The binding site on Axin interactor, dorsalization-associated protein poses a problem of mixed chemistry. Its strands are rich in aromatic side chains, with charged residues close by, so a binder must cover nonpolar surface while keeping polar groups paired or exposed to water. The binder here is a nanobody.

Target sequence: MTLLTIRIEKIGLKDAGQCIDPYITVSVKDLNGIDLTPVQDTPVASRKEDTYVHFNVDIEIQKHVEKLTKGAAIFFEFKHYKPKKRFTSTKWFAFMEMDEIKPGANCNRTVQETH

Starting nanobody: QVQLVESGGGLVQAGGSLRLSCAVSGRTSSIRVVGWFRQAPGKEREFVATILWRIYVPLYADSVKGRFTISRDTAKNMVFLQMNSLKIEDTALYYCAVTESTGFIDLEDESDYDYWGQGTQVTVSS

Predicted structure:
């Protein structure tokens, strides 16, 4: 039985340095958009640059890969505080389908694939 | 290359319904997200609705939530927008758009979408 660990090193985003209290919500969803695992939040990132937010965290998916339904995907929601709306919500979004995941490495793909 | 062709626009009375269609052709294997945007005269183009291509995860603008429904048929390479309870404020040129991006994207930001159709006009009269 295999557990998947995802390493989130840094996220490259336009105007990343302007984000307030940024964190990533990680979820696993089936083809109908229903959560298969408990939703997990990263700590709030403390290091920001103009176009990068650094997390350097590991997230362990709370279900063995063999027990995930076919077509499941991992979702990453970048959330930050929006002063004009006075609440925290998703600004940027990424996802990885389970059939895209390659063995042997932390999943840094959410950081690097746009470049 | 991906090509998008919208259809189904027209003139409708307030409170009425229309269904927009978007035919997607070309290199469709890399499409990840599809969506609808609209532009009223004198205004910037604004987000309406988006959905993931292979997973049913829709997102709607607050102004259309409960009235509009986005869907797609990946076997037919079609995207749809069912518009109910239409208001005069819904009058606009409606665009279909897709992105192939695998990184973080703002689903509501038009600059994150790679391919666009020519638009279909929706006019809601009183």
């Amino acid at each position: 039985m295999t557990l998947l660990t995802i390493r989130i090193e840094k996220i490259g985003l336009k105007d990343a340095g302007q984000c307030i209290d940024p964190y990533i919500t990680v979820s696993v969803k089936d083809l109908n958009g229903i959560d298969l695992t408990p939703v997990q939040d990263t700590p709030v990132a403390s290091r920001k640059e103009d176009t990068y937010v650094h997390f350097n965290v590991d997230i362990e998916i709370q279900k063995h890969v063999e027990k995930l339904t076919k077509g499941a995907a991992i979702f990453f929601e970048f959330k930050h505080y929006k002063p004009k709306k006075r609440f925290t919500s998703t600004k940027w979004f990424a996802f990885m389908e389970m059939d895209e995941i390659k063995p042997g490495a932390n999943c840094n793909r959410t950081v690097q694939e746009t470049h | 290359q991906v090509q998008l062709v919208e259809s189904g626009g027209g003139l409708v009375q307030a409170g009425g319904s229309l269904r927009l269609s978007c035919a997607v052709s070309g290199r469709t294997s890399s499409i990840r997200v599809v969506g609808w945007f609209r532009q009223a005269p004198g205004k910037e183009r604004e987000f309406v609705a988006t959905i993931l291509w292979r997973i049913y995860v829709p997102l709607y603008a607050d102004s259309v939530k409960g009235r509009f429904t986005i869907s797609r048929d990946t076997a037919k390479n079609m995207v749809f927008l069912q518009m109910n309870s239409l208001k005069i404020e819904d009058t606009a040129l409606y665009y279909c758009a897709v992105t192939e991006s695998t990184g973080f994207i703002d689903l509501e930001d038009e600059s994150d979408y790679d391919y666009w159709g020519q638009g279909t006009q929706v006019t809601v009269s009183s």

Structures and outcomes alike come from a model's prediction of the interface, not from measurement. Each chain is numbered sequentially, without an antibody scheme, and residues belong to the nanobody unless labelled as the target's. Each variant is made from, and compared with, the best design so far, called the baseline.

## Variant 1: positions 101, 103 and 105

S101N/G103P/I105M, all in CDR3, comes out ahead in the prediction and becomes the baseline. G103 only grazes the target, whereas P103 lies against target F95 and forms a backbone hydrogen bond with it. M105 keeps the backbone pairing with target F93 and adds packing there. Position 101 has no stable contact before or after. The pose also shifts, with F104 leaving target I11 and L13, and no single edit can be credited.

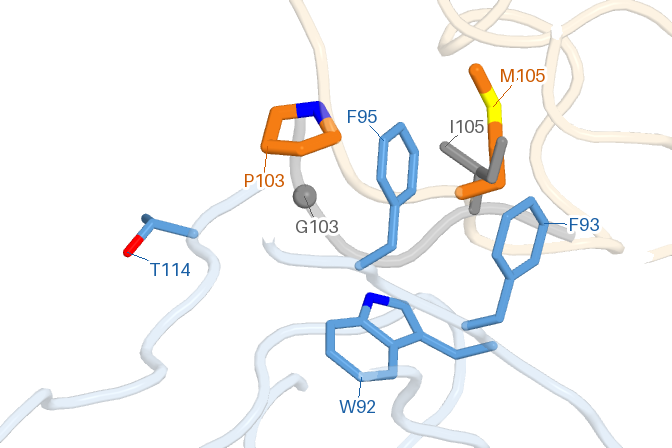
I105M and G103P near target W92, F93 and F95, with old side chains in gray, new ones in orange and target residues in blue. Each close-up shows one of several predicted models, with close polar atoms joined by dashes; some don't hold up in repeat predictions, and the text doesn't count them.

## Variant 2: positions 55, 103 and 104

I55Y/P103G/F104W is predicted to bind more tightly, and all three edits carry forward. In CDR2, I55 meets target L31 and A73; Y55 also reaches target D30, G71, F75, F95 and E97, and hydrogen-bonds to the backbone of target G71. W104 extends beyond the contacts of F104 into a hydrophobic pocket that includes target I11, L13, F76, F78 and V111. Restoring G103 gives up its bond to target F95, while R32 gains one. The larger aromatics plausibly fill the site better, though their contributions are not separated.

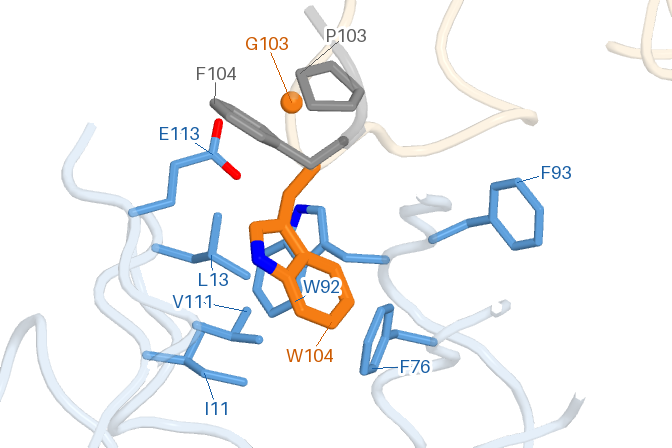
F104W and P103G with target I11, L13, F76, W92 and V111.

## Variant 3: positions 32, 56 and 103

With R32I/Y56G/G103V, the modelled interaction gets much weaker. I32 still touches target F95 but loses arginine's hydrogen bond to its backbone. G56 loses both the backbone bond to target L31 and the contact with target N32, perhaps because glycine loosens the loop. V103, like G103, makes only glancing contact. The lost hydrogen bonds may account for part of the decline.

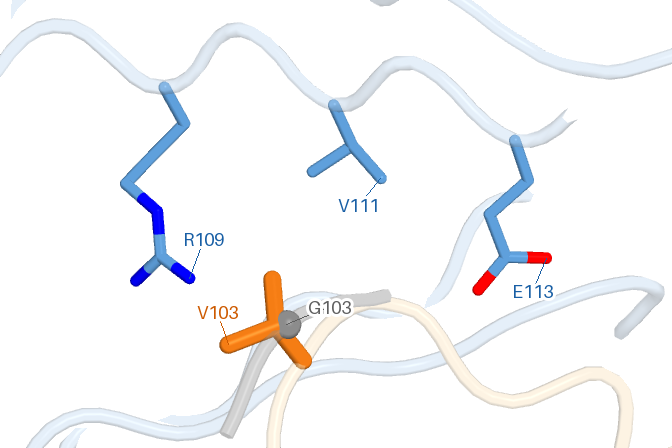
G103V with target R109, V111 and E113.

## Variant 4: positions 54, 55 and 104

R54N/Y55E/W104Y falls far behind in the prediction. The model finds no reliable placement, so the new contacts are unknown. Chemically, the edits remove the charge that pairs R54 with target E97, put an acid where Y55 lay against that glutamate, and bring a hydroxyl to a largely nonpolar pocket. Any of these could contribute.

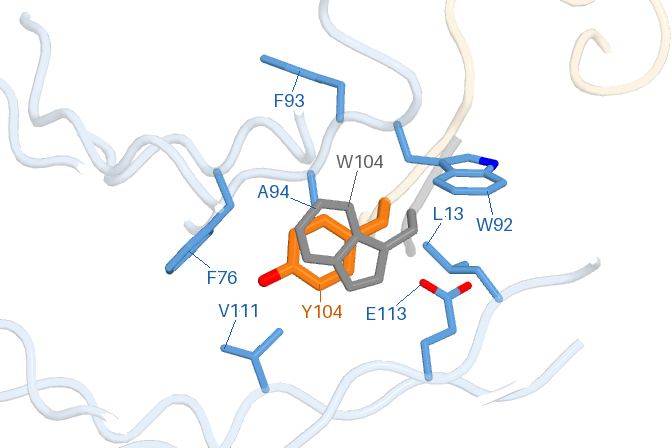
W104Y laid onto the earlier design's pose, with target L13, F76, W92 and V111.

## Variant 5: positions 32, 103 and 104

R32L/G103D/W104G is predicted to destabilize the complex. L32 keeps contact with target F95 without the hydrogen bond, and D103 merely brushes target W92. G104 has no side chain for the pocket that tryptophan occupied, so lost hydrophobic burial is a likely cost.

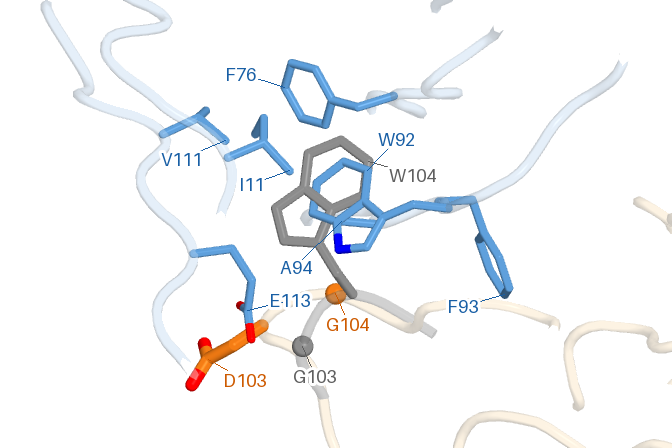
W104G and G103D with target I11, F76, W92 and F93.

## Variant 6: positions 55, 56 and 103

Y55M/Y56R/G103P is predicted to bind far more weakly. M55 retains only target L31, A73 and F75, losing the bond to target G71, whereas R56 preserves the contacts of Y56. P103 does not recover the bond to target F95 seen in variant 1, and R32 loses its own. What proline offers at 103 thus appears to depend on the surrounding sequence.

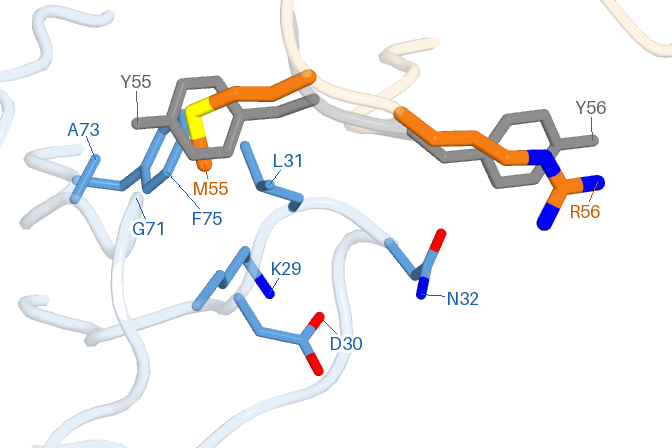
Y55M and Y56R with target L31, N32, G71, A73 and F75.

## Variant 7: position 52

L52P makes the modelled interaction stronger and joins the baseline. L52 contacts target F75, F93 and F95, while proline keeps only the last of these. In exchange, V33 and T50 settle against target F93, and V57 reaches target K29. The compact, rigid residue may shape CDR2 so that its neighbours fit more closely.

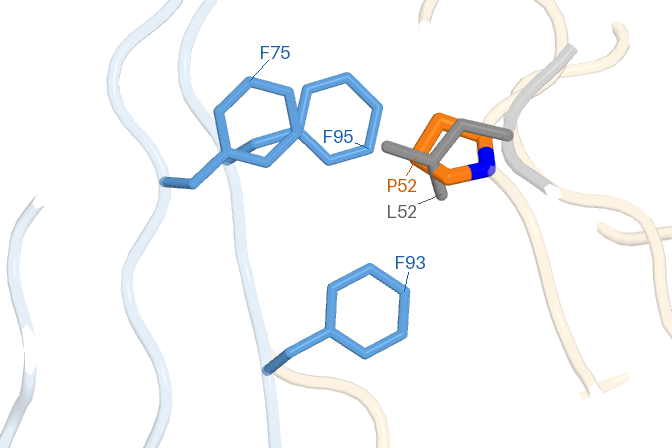
L52P with target F75, F93 and F95.

## Variant 8: position 107

L107P leaves the prediction essentially unchanged and is not kept. Proline, which lacks a backbone NH, stays on target F93 but loses leucine's contacts with target T90 and K91, including the backbone bond to the latter. D106 gains contact with target K91, while T50 and D62 lose contacts. These changes do not readily explain the level result.

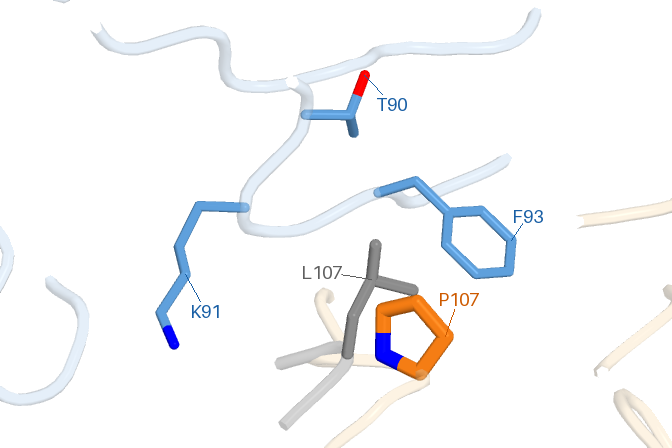
L107P with target T90, K91 and F93.

## Variant 9: positions 55, 57 and 104

Y55F/V57P/W104F comes out far behind in the prediction, with a pose too uncertain to interpret. F55 lacks the hydroxyl that probably bonds to target G71. P57 replaces a valine that rests on target K29 and F75, and may distort the backbone. F104 offers the pocket a smaller ring. The cause remains unresolved.

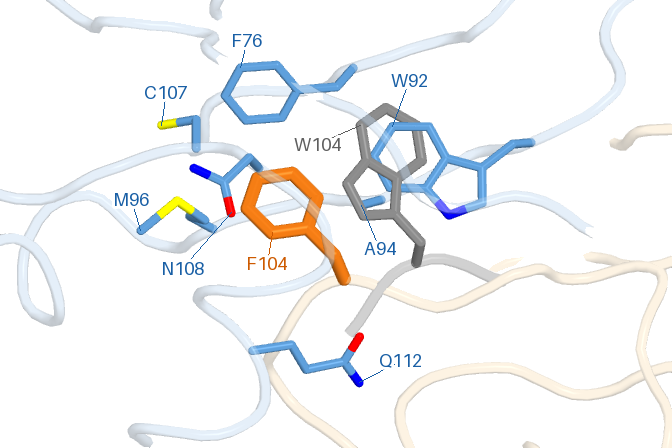
W104F with target F76, W92, A94 and M96.

## Variant 10: positions 104, 105 and 106

W104F/M105I/D106N is predicted to bind about as tightly as the baseline, which stays in place. F104 holds much of the pocket but loses target F78, V111 and T114. I105 keeps methionine's backbone bond and packing with target F93. N106 remains against target W92, without aspartate's hydrogen bond to it or salt bridge to target K91. This tolerance suggests that W104F alone does not explain variant 9.

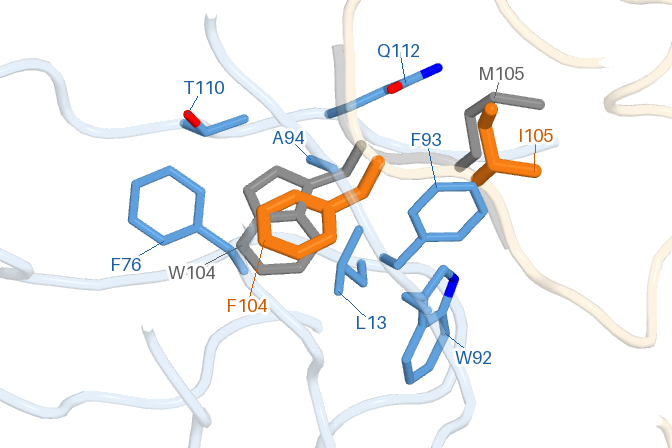
W104F and M105I with target L13, F76, W92 and F93.

## Variant 11: positions 55, 105 and 107

Y55I/M105R/L107A is predicted to destabilize the complex severely. I55 covers less of the target than tyrosine and loses the bond to target G71. R105 and A107 lose their backbone bonds to target F93 and K91, respectively, and R32 leaves target F95. The decline may reflect all three CDRs loosening together.

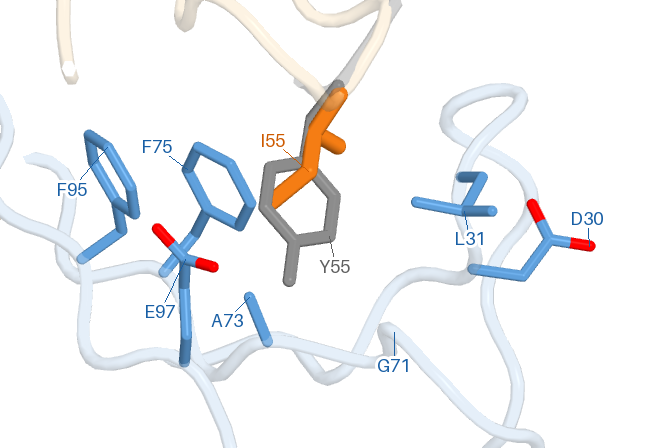
Y55I with target L31, G71, F75 and F95.

## Variant 12: arginine at 55

With Y55R, the modelled interaction gets weaker. Arginine keeps the hydrogen bond to target G71 but covers less surface, losing target D30 and F95. It forms a salt bridge with target E97 as R54 loses its own, so the new ion pair seems only to replace an existing one, at the cost of the ring's packing.

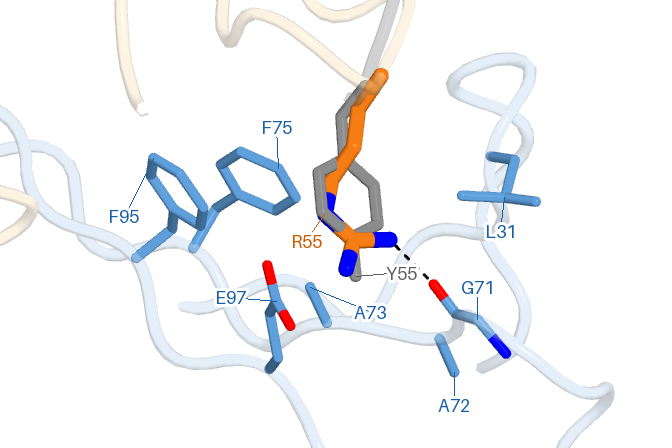
Y55R with target L31, G71, F95 and E97.

## Variant 13: positions 55, 104 and 105

Much weaker binding is predicted for Y55I/W104F/M105F. F105 keeps methionine's interactions with target F93, and F104 stays in the pocket but loses target L13, F78 and T114. I55 gives up target D30, G71 and A73. Since variant 10 tolerates F104, losing Y55 is a plausible cause, although the bulk of F105 cannot be excluded.

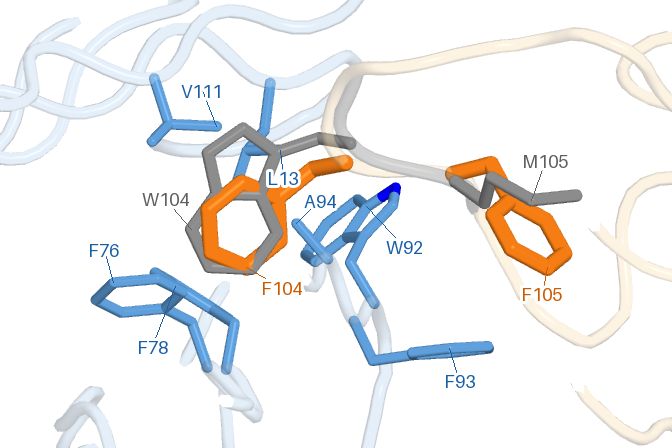
W104F and M105F with target L13, F76, F78, W92 and F93.

## Variant 14: positions 54, 59 and 112

R54D/L59V/D112N comes out behind in the prediction. The salt bridge from R54 to target E97 gives way to a close approach of negative charges, which probably repel. The shorter V59 nearly loses contact with target F93, and position 112 has no lasting contact in either form. R32 pairs with target E97 but leaves target F95.

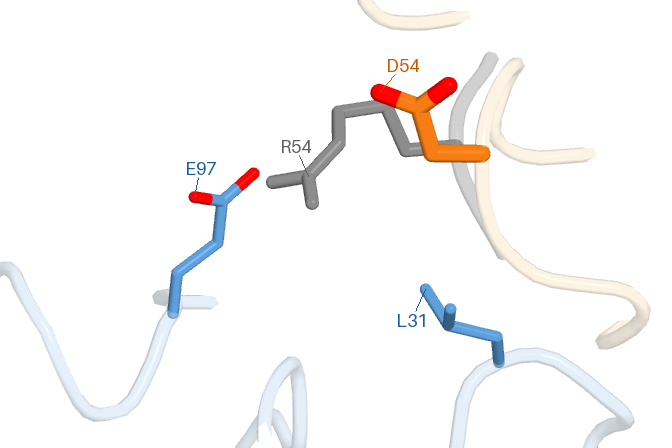
R54D with target L31 and E97.

## Variant 15: lysine at 55

Y55K is predicted to bind more weakly. Like arginine, lysine bonds to target G71 and takes over the salt bridge to target E97 from R54, while losing target D30 and F95. Both single edits suggest that a hydrogen bond and a complementary charge cannot replace tyrosine's broad, flat contact.

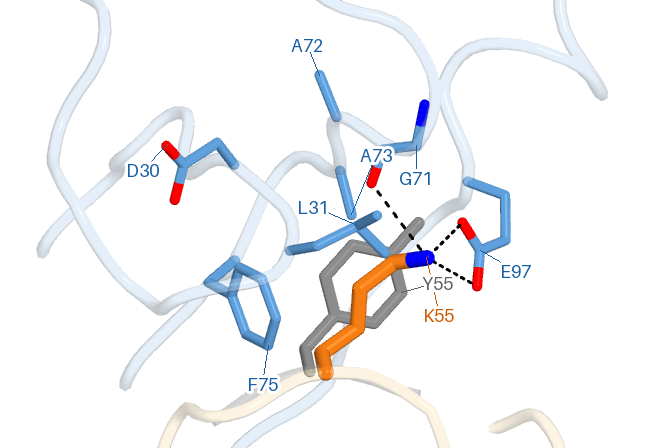
Y55K with target D30, L31, G71, F75 and E97.

## What the target favors

The best design is variant 7, which carries L52P/I55Y/S101N/F104W/I105M. It comes out far ahead of the starting nanobody in the prediction, with a confidently modelled interface.

Final nanobody: QVQLVESGGGLVQAGGSLRLSCAVSGRTSSIRVVGWFRQAPGKEREFVATIPWRYYVPLYADSVKGRFTISRDTAKNMVFLQMNSLKIEDTALYYCAVTENTGWMDLEDESDYDYWGQGTQVTVSS

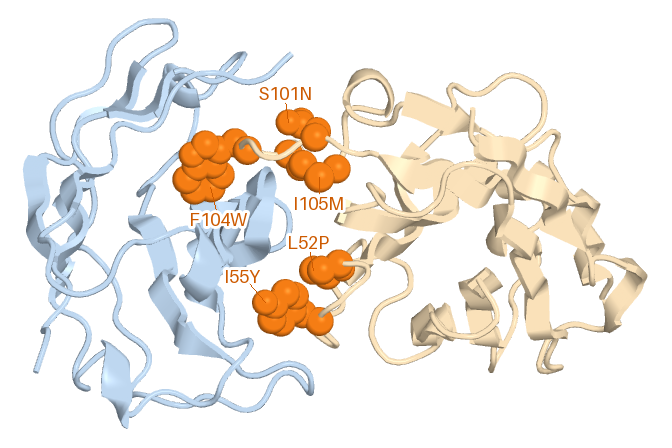
The final complex, with the target in pale blue, the binder in pale orange and side chains that differ from the start as orange spheres.

The predictions favor two aromatic anchors. Tyrosine at 55 spans the patch around target L31, F75 and F95 and bonds to target G71; every variant that replaces it falls behind. Position 104 fills the pocket around target F76 and W92 with tryptophan, or with phenylalanine in at least one combination. Proline is preferred to leucine at 52.

Around these, the favored interface keeps backbone pairing from 56 to target L31 and from a nonpolar residue at 105, methionine or isoleucine, to target F93. R32 bonds to target F95 and E100, and R54 pairs with target E97, though edits at all these supporting positions are tested only in combination. Positions 106 and 107 appear more tolerant. The predictions argue against aliphatic or charged residues at 55, acids near target E97, nonpolar replacements for R32, and an empty pocket at 104.